The target is the bacterial acyl-CoA thioester hydrolase YciA, with the sequence: MNEFEQEDPIPQGDLALQITALPRETNGFGDIYGGWLVAQMDLAGTAMASRIAGGRVATVAIDRMAFLVPVAVGAQLSFYTQTVAVGRSSVRLLVEVWSDDPLTSEWRKVTEAVFVFVAIDASGRTRPLATRA

The starting minibinder has the sequence: MSKREKIIEKLMEELLPLAEELAKRRIKELEEEYDVELVPLSTQKVAIPNPKDPNEVTVVVRLIYKNPKKPGQYVFITVGEPVNFS

Predicted complex (target, then binder):
Amino acid sequence: MNEFEQEDPIPQGDLALQITALPRETNGFGDIYGGWLVAQMDLAGTAMASRIAGGRVATVAIDRMAFLVPVAVGAQLSFYTQTVAVGRSSVRLLVEVWSDDPLTSEWRKVTEAVFVFVAIDASGRTRPLATRA
Amino acid sequence: MSKREKIIEKLMEELLPLAEELAKRRIKELEEEYDVELVPLSTQKVAIPNPKDPNEVTVVVRLIYKNPKKPGQYVFITVGEPVNFS
């Protein structure tokens, strides 16, 4: 009989981006420091989707402040992606954001969201994915 | 400029007009759908190394628009492409 202690939560998916939340980076959007996190999640998803598609991808993301979680200045952030679905020309990725907790030194999930990316050709038109989904 | 930097810069130059063209269509669609005016704010160009493959970088161009009627609401038009230097 296997009786195992439930492991602490760990990131799911593949690491796509690691950054430190510095004042300069949040100030790069002027007064949108609360929306900075969604912007980084979109960036992480774009990087991973482009690798999956083996080429150019595009997305449109709308940041709504109500969905943002506060991020402390100096926090180390890691962005993980997990493929949720692959369509003919699209990739849906779950993007998870994890941060070190400055008080406990443990990694904690800050937020997650699903993003949709579309493969495009040289002219910017939608194209079928070149490789397996 | 290094060889890698030249390739990345050239790709950014190729992606920018694609992002701008995508923005022209998608921003108009969003403006009509939500009955808002979206105003250009800035352009970002970034290269993101793959943490698992040091020879792979994703080059990204992103256009940022804002909704002046709803402070804090932004729209990101993002185009990205991987480059492998191995």
């Amino acid at each position: 009989m296997n009786e195992f202690e439930q492991e602490d939560p760990i990131p799911q998916g593949d690491l796509a981006l690691q950054i430190t939340a510095l004042p300069r980076e949040t100030n790069g959007f002027g007064d949108i420091y609360g929306g900075w996190l969604v912007a980084q999640m979109d960036l992480a998803g774009t990087a991973m989707a482009s690798r999956i598609a083996g080429g150019r991808v595009a997305t449109v993301a709308i940041d709504r402040m109500a969905f943002l979680v506060p991020v402390a200045v100096g926090a180390q952030l890691s962005f993980y992606t997990q493929t949720v679905a692959v369509g003919r020309s699209s990739v849906r990725l779950l993007v998870e954001v994890w941060s070190d907790d400055p008080l406990t030194s443990e990694w904690r999930k800050v937020t997650e969201a699903v993003f949709v990316f579309v493969a495009i050709d040289a002219s910017g038109r939608t194209r079928p994915l070149a490789t397996r989904a | 400029m290094s060889k890698r930097e030249k390739i990345i810069e050239k790709l950014m130059e190729e992606l920018l007009p694609l992002a701008e063209e995508l923005a022209k269509r998608r921003i108009k669609e969003l403006e009509e759908e939500y009955d808002v005016e979206l105003v250009p704010l800035s352009t970002q160009k970034v290269a993101i190394p793959n943490p698992k493959d040091p020879n792979e970088v994703t080059v990204v161009v992103r256009l940022i628009y804002k909704n002046p009627k709803k402070p804090g609401q932004y729209v990101f038009i993002t185009v990205g492409e991987p480059v492998n230097f191995s």

All structures and effects on binding described here come from computation rather than experiment.

The first variant combines the binder mutations Gln44Gly and Thr78His. Gln44 makes no steady target contact, whereas Thr78, in the third strand, hydrogen-bonds to target Asp42, rests against Thr46 and pairs its backbone with Thr59. Predicted affinity is far lower than for the starting design, which remains the reference. No reliable binding arrangement emerges, possibly because a histidine ring is too bulky to fit beside the target helix.

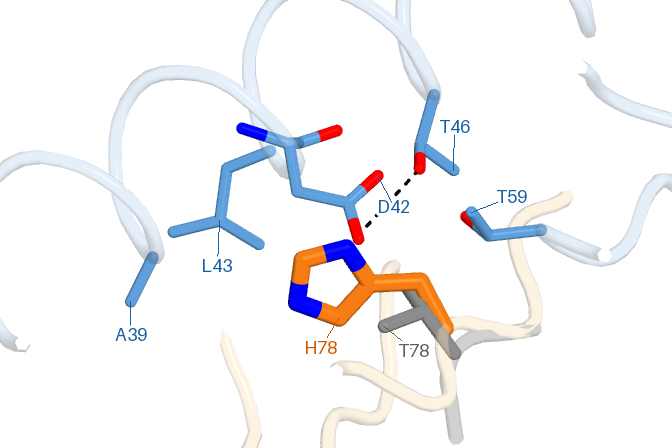
Binder mutation Thr78His is shown near target Asp42, Thr46 and Thr59, with the old side chain gray, the new one orange and target residues blue. These views use one predicted model apiece and draw its polar contacts as dashes; the text follows the consensus of the predictions, so the two can differ.

Leu18Gln is paired with Gln73Glu. Leu18, on the binder's first helix, lies against target Arg56, Ser123 and Gly124, while Gln73 in the third strand grazes target Asp63 and Arg64. The pair is predicted to boost binding, and both mutations enter the reference. Gln18 hydrogen-bonds to target Arg56 and the backbone of Ala122, and Glu73 settles against target Arg64. An amide plausibly suits this polar patch better than leucine, and an acid complements arginine, but neither contribution is isolated.

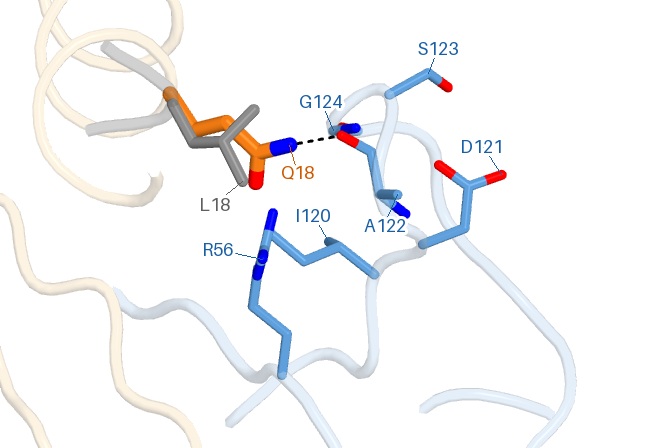
Leu18Gln is shown beside target Arg56 and the loop from Ile120 to Gly124.

Leu15Tyr and Gly80Ser alter a helix residue that touches target Arg56 and a strand residue whose backbone pairs with target Val57. Predicted affinity falls sharply, and the binder cannot be placed with confidence. Both mutations add bulk, so either might crowd the strand pairing.

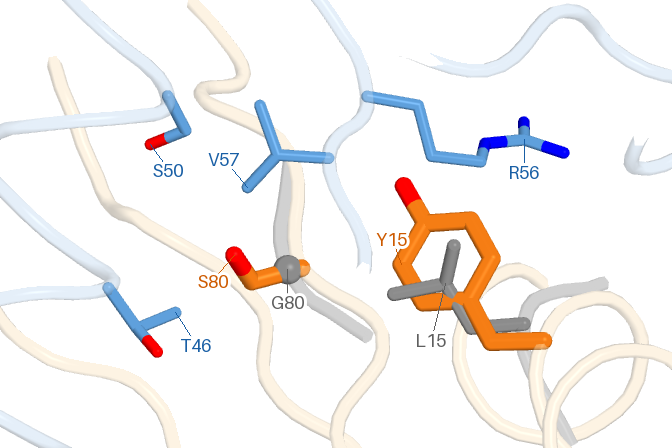
Gly80Ser and Leu15Tyr appear with target Thr46, Ser50, Arg56 and Val57.

The next variant carries Gln18Glu and Thr58Val. Gln18 hydrogen-bonds to target Arg56 and Ala122, while Thr58, in the second strand, touches target Ala47 and hydrogen-bonds to Ser50. Together they are predicted to diminish binding greatly. Glu18 forms a salt bridge with target Arg56 and a hydrogen bond to the Gly124 backbone. Val58 meets target Ala47 and Arg51 but cannot bond to Ser50, and binder Pro51 leaves target Leu15 and Ala16. The new salt bridge apparently does not offset the losses.

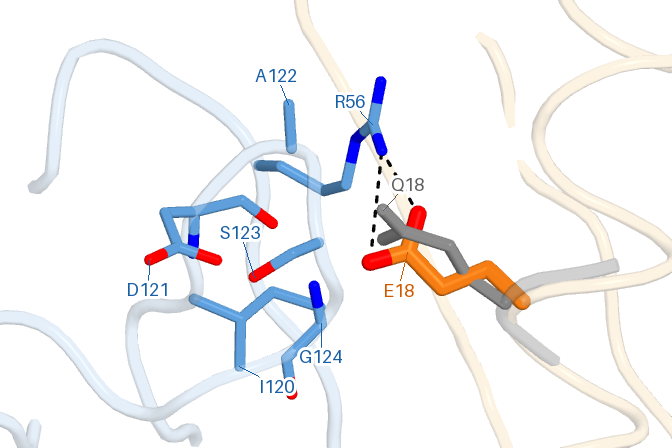
Gln18Glu is drawn with target Arg56, Ala122 and Gly124.

Leu22Lys comes with Arg62Ile. Leu22, on the binder helix, only skims target Ala58 to Val60. Arg62, in the second strand, contacts target Ala39 and Leu43, hydrogen-bonds to the Ala39 backbone and forms a salt bridge with Asp42. Predicted affinity is much lower, with no dependable model of the complex. A lysine charge near the paired strands could be costly, as could a branched side chain at binder position 62.

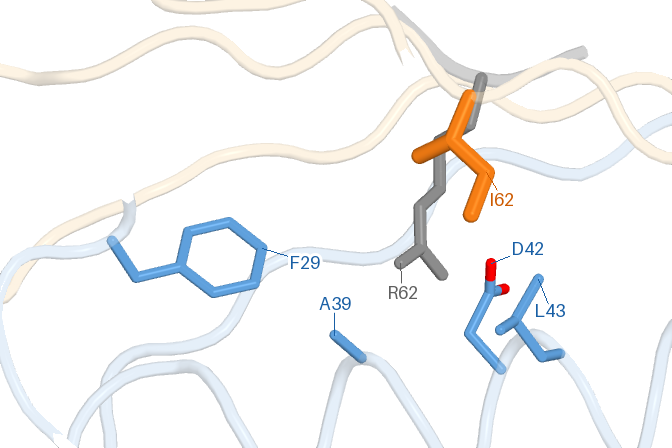
Arg62Ile, overlaid on the reference pose, is shown with target Phe29, Ala39, Asp42 and Leu43.

Two helix mutations, Leu15Asp and Tyr34Trp, replace residues that lean on target Arg56 and Arg64, respectively. A large loss of affinity is predicted. The binder's placement becomes uncertain, so contacts offer no explanation, although aspartate generally favors helices less than leucine and lacks its nonpolar surface.

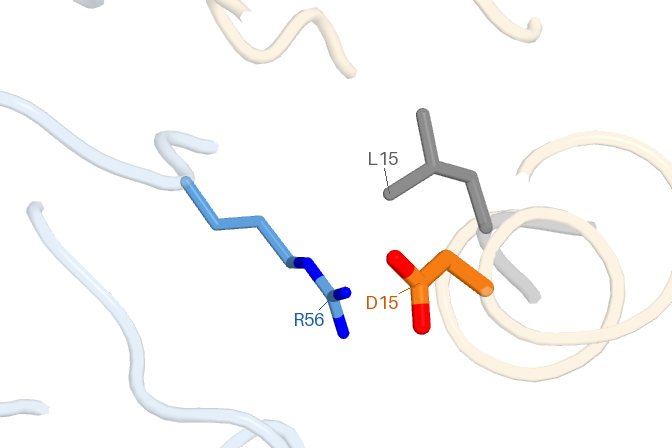
Leu15Asp, overlaid on the reference pose, is shown beside target Arg56.

Thr78Val and Gly80Pro both fall in the third strand, where Thr78 hydrogen-bonds to target Asp42 and Thr59, and Gly80 to target Val57. This variant has far lower predicted affinity and no well-defined bound structure. Valine lacks the threonine hydroxyl and proline lacks a backbone amide hydrogen, so either could undo these bonds.

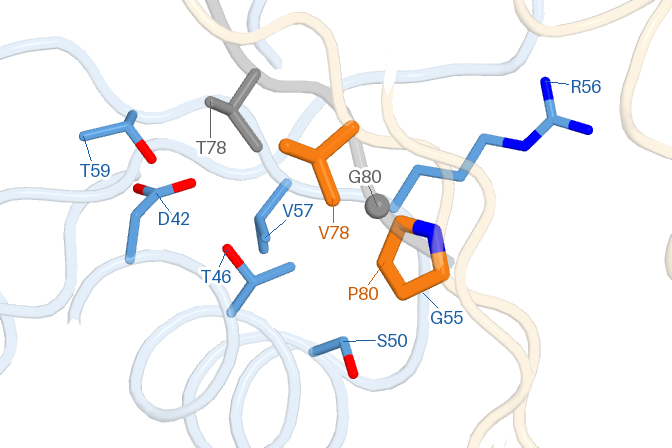
Gly80Pro and Thr78Val are shown near target Asp42, Thr46, Val57 and Thr59.

Gln18Glu returns alongside Tyr74Leu. Gln18 engages target Arg56 and Ala122. Tyr74, in the third strand, nestles against target Phe29 and Gly35, hydrogen-bonds to the Phe29 backbone and pairs with Asp63. Predicted affinity is lower. Glu18 bonds only to the backbone of target Gly124, Leu74 keeps just the backbone pairing, and binder Ile64 loses target Phe29. Uncovering that aromatic residue probably contributes to the decline.

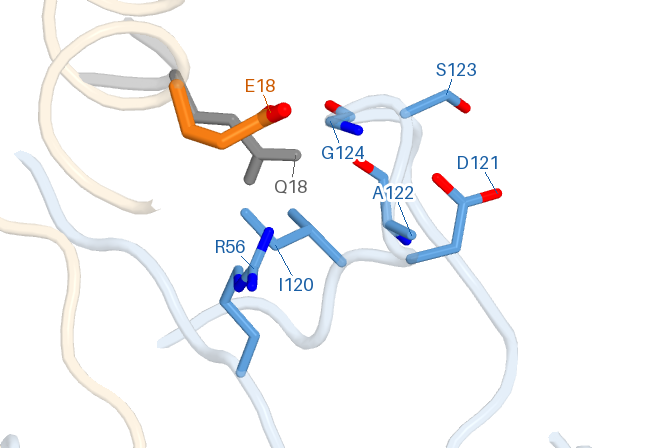
Gln18Glu appears with target Arg56 and residues Ile120 to Gly124.

Arg26Leu changes a helix residue lying on target Val60, and Gly72Trp a loop residue that brushes target Gly34 and Asp63. The combination is predicted to diminish binding markedly. Leu26 still reaches target Val60 and Trp72 makes only glancing contact, while binder Leu30 and Val75 both lose target Ile62. The large ring seems to add little to compensate.

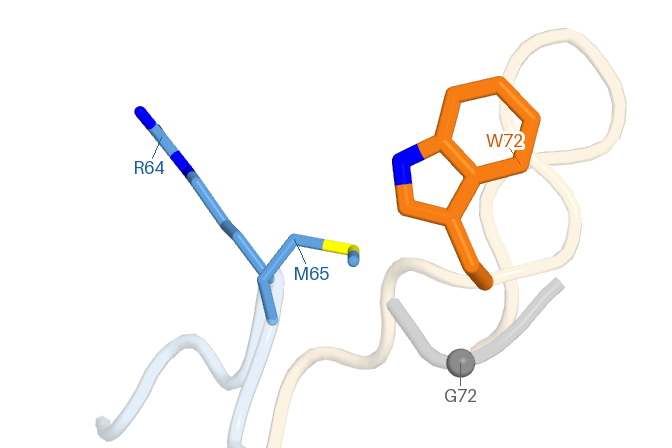
Gly72Trp is drawn near target Arg64 and Met65.

Thr58Ser is combined with Val79Asp. Thr58 contacts target Ala47 and Ser50, and Val79, in the third strand, rests on target Arg56. Predicted affinity drops steeply, leaving no trustworthy pose. Serine keeps a hydroxyl but gives up a methyl group, and aspartate is a poor strand former, which may outweigh any attraction to the arginine.

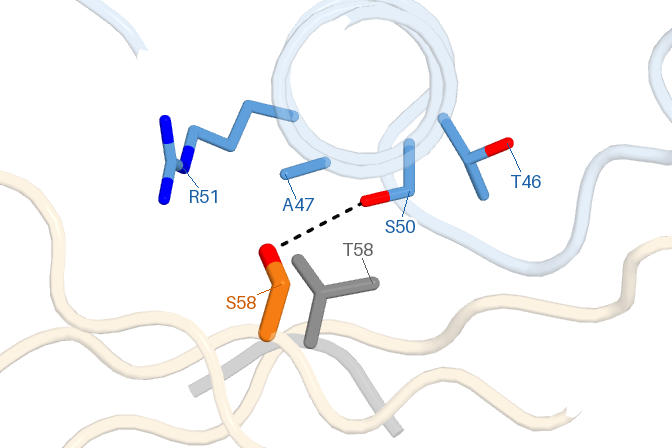
Thr58Ser is shown with target Thr46, Ala47, Ser50 and Arg51.

Another variant introduces Glu14Arg and Phe76Asp. Glu14, on the helix, forms a salt bridge with target Arg56, while Phe76, in the third strand, sits among target Phe29, Val38, Ala39 and Ala61. Binding is predicted to be far weaker, and no convincing complex forms. Likely liabilities are repulsion between the two arginines and a charge placed in a nonpolar pocket.

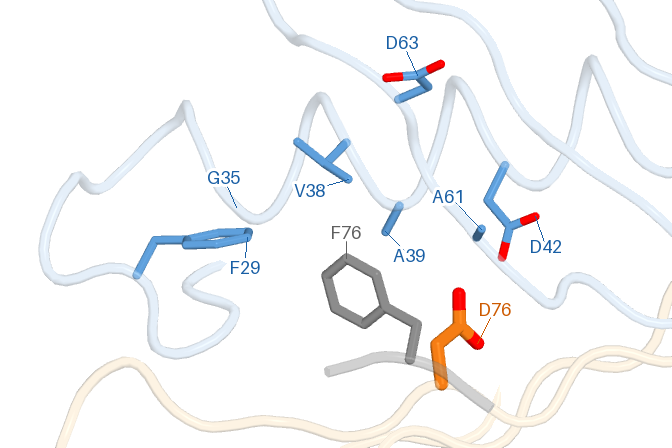
Phe76Asp appears among target Phe29, Val38, Ala39 and Ala61.

Ile48Asn and Tyr74Trp replace a first-strand residue covering target Leu43 and Ala47 and the tyrosine that engages target Phe29, Gly35 and Asp63. The result is a much lower predicted affinity. Asn48 retains only faint contacts, and Trp74 lies on target Gly35 and Trp36 without the tyrosine's hydrogen bonds. Binder Thr58 also loses its bond to target Ser50. Reduced nonpolar coverage and lost hydrogen bonds may both matter.

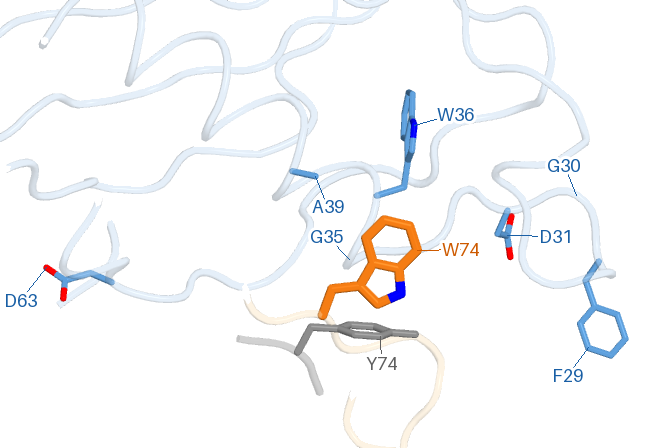
Tyr74Trp is shown with target Phe29, Gly35, Trp36 and Asp63.

Lys52His accompanies Thr58Ile. Lys52, in a binder loop, scarcely reaches target Asp14, whereas Thr58 contacts target Ala47 and Ser50. These mutations are predicted to diminish binding. His52 grazes target Leu15, Ile58 touches target Ala47 and Arg51, and binder Ile48 loses target Ala47. As with valine, the missing hydrogen bond to target Ser50 is a plausible cost.

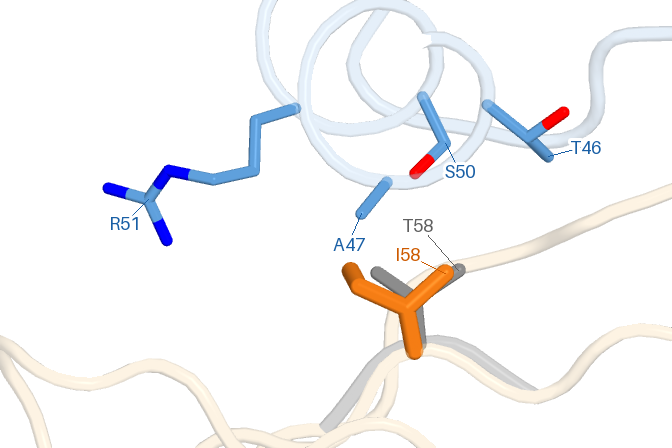
Thr58Ile is drawn beside target Thr46, Ala47, Ser50 and Arg51.

Arg26Phe and Thr58Tyr put aromatic rings at positions facing target Val60 and target Ala47 and Ser50, respectively. Predicted affinity is far below that of the reference, and the binding mode is unresolved. Tyrosine may be too long for the space threonine occupies, though the helix mutation could also be responsible.

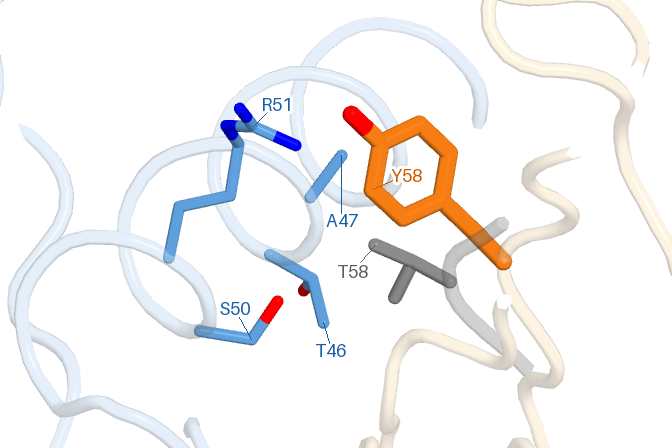
Thr58Tyr appears with target Thr46, Ala47, Ser50 and Arg51.

Gln18Glu is now joined by Phe76Ser, changing the amide that bonds to target Arg56 and Ala122 and the ring that contacts target Phe29, Val38, Ala39 and Ala61. The pair is predicted to diminish binding severely. Glu18 forms a salt bridge with target Arg56 and contacts Ile120 and Gly124. Ser76 keeps only its backbone bond to target Ala61, and binder Ile64 loses target Phe29. Serine probably leaves the nonpolar pocket unfilled.

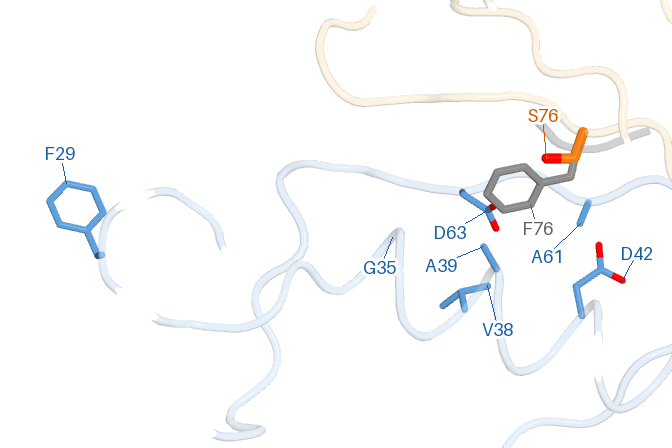
Phe76Ser is shown among target Phe29, Val38, Ala39 and Ala61.

Arg62Ala and Phe76Tyr alter neighboring strands. Arg62 contacts target Ala39, Asp42 and Leu43, and Phe76 fills the adjoining pocket at target Phe29, Val38, Ala39 and Ala61. Predicted affinity is higher, and the variant becomes the reference. Tyr76 hydrogen-bonds to the backbone of target Gly35 while touching Val38, Ala39 and Ile62, and Ala62 merely brushes target Leu43. Binder Leu41 gains target Phe29, although binder Arg26 and Leu30 lose their contacts and Tyr74 its backbone pairing. The added hydroxyl may anchor the ring while alanine makes room, but the two effects cannot be separated.

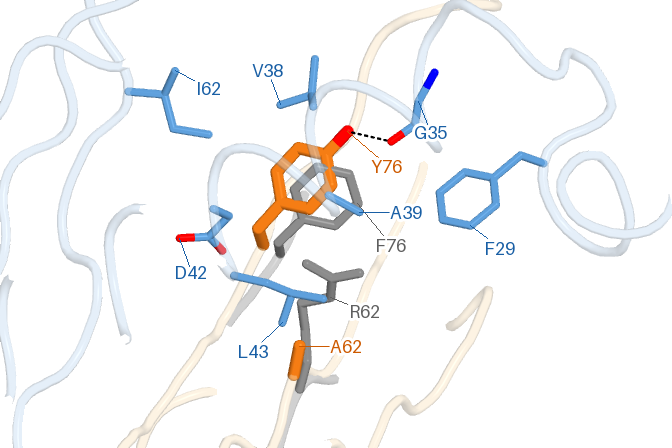
Phe76Tyr and Arg62Ala are shown with target Gly35, Val38, Ala39, Asp42, Leu43 and Ile62.

This variant is the best overall, with far higher predicted affinity than the starting design. It carries Leu18Gln, Arg62Ala, Gln73Glu and Phe76Tyr, giving the sequence: MSKREKIIEKLMEELLPQAEELAKRRIKELEEEYDVELVPLSTQKVAIPNPKDPNEVTVVVALIYKNPKKPGEYVYITVGEPVNFS

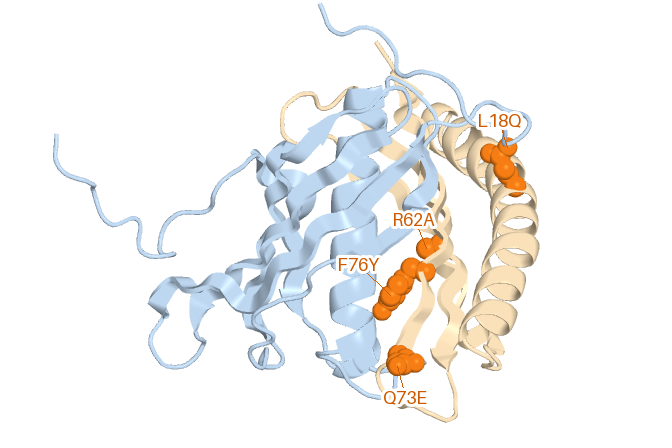
The whole final complex is shown with the target pale blue, the binder pale orange and the side chains that differ from the start as orange spheres.

The predictions favor a binder whose third strand pairs with target Val57 and Thr59, with glycine at binder position 80 and a threonine at 78 that also bonds to target Asp42. Tyrosines at binder positions 74 and 76 combine aromatic packing with hydrogen bonds to the backbones of target Phe29 and Gly35, and alanine suffices at binder position 62 alongside Tyr76. Nonpolar binder residues cover target Phe29 (Leu41 and Ile64) and target Leu43 (Val46, Ile48 and Val60), while binder Thr58 offers a compact hydrogen-bonding partner to target Ser50. Target Arg56 is surrounded by the binder's nonpolar Leu15 and Val79, neutral amide Gln18 and acidic Glu81. Further salt bridges join binder Glu56 to target Arg51 and binder Lys52 to target Asp14.

Because every variant changes two residues, individual preferences remain inferences. With that caveat, the predictions disfavor an acid at binder position 18, 76 or 79, a polar residue at 48, loss of the ring at 76, and replacement of Leu15, Thr58, Tyr74, Thr78 or Gly80.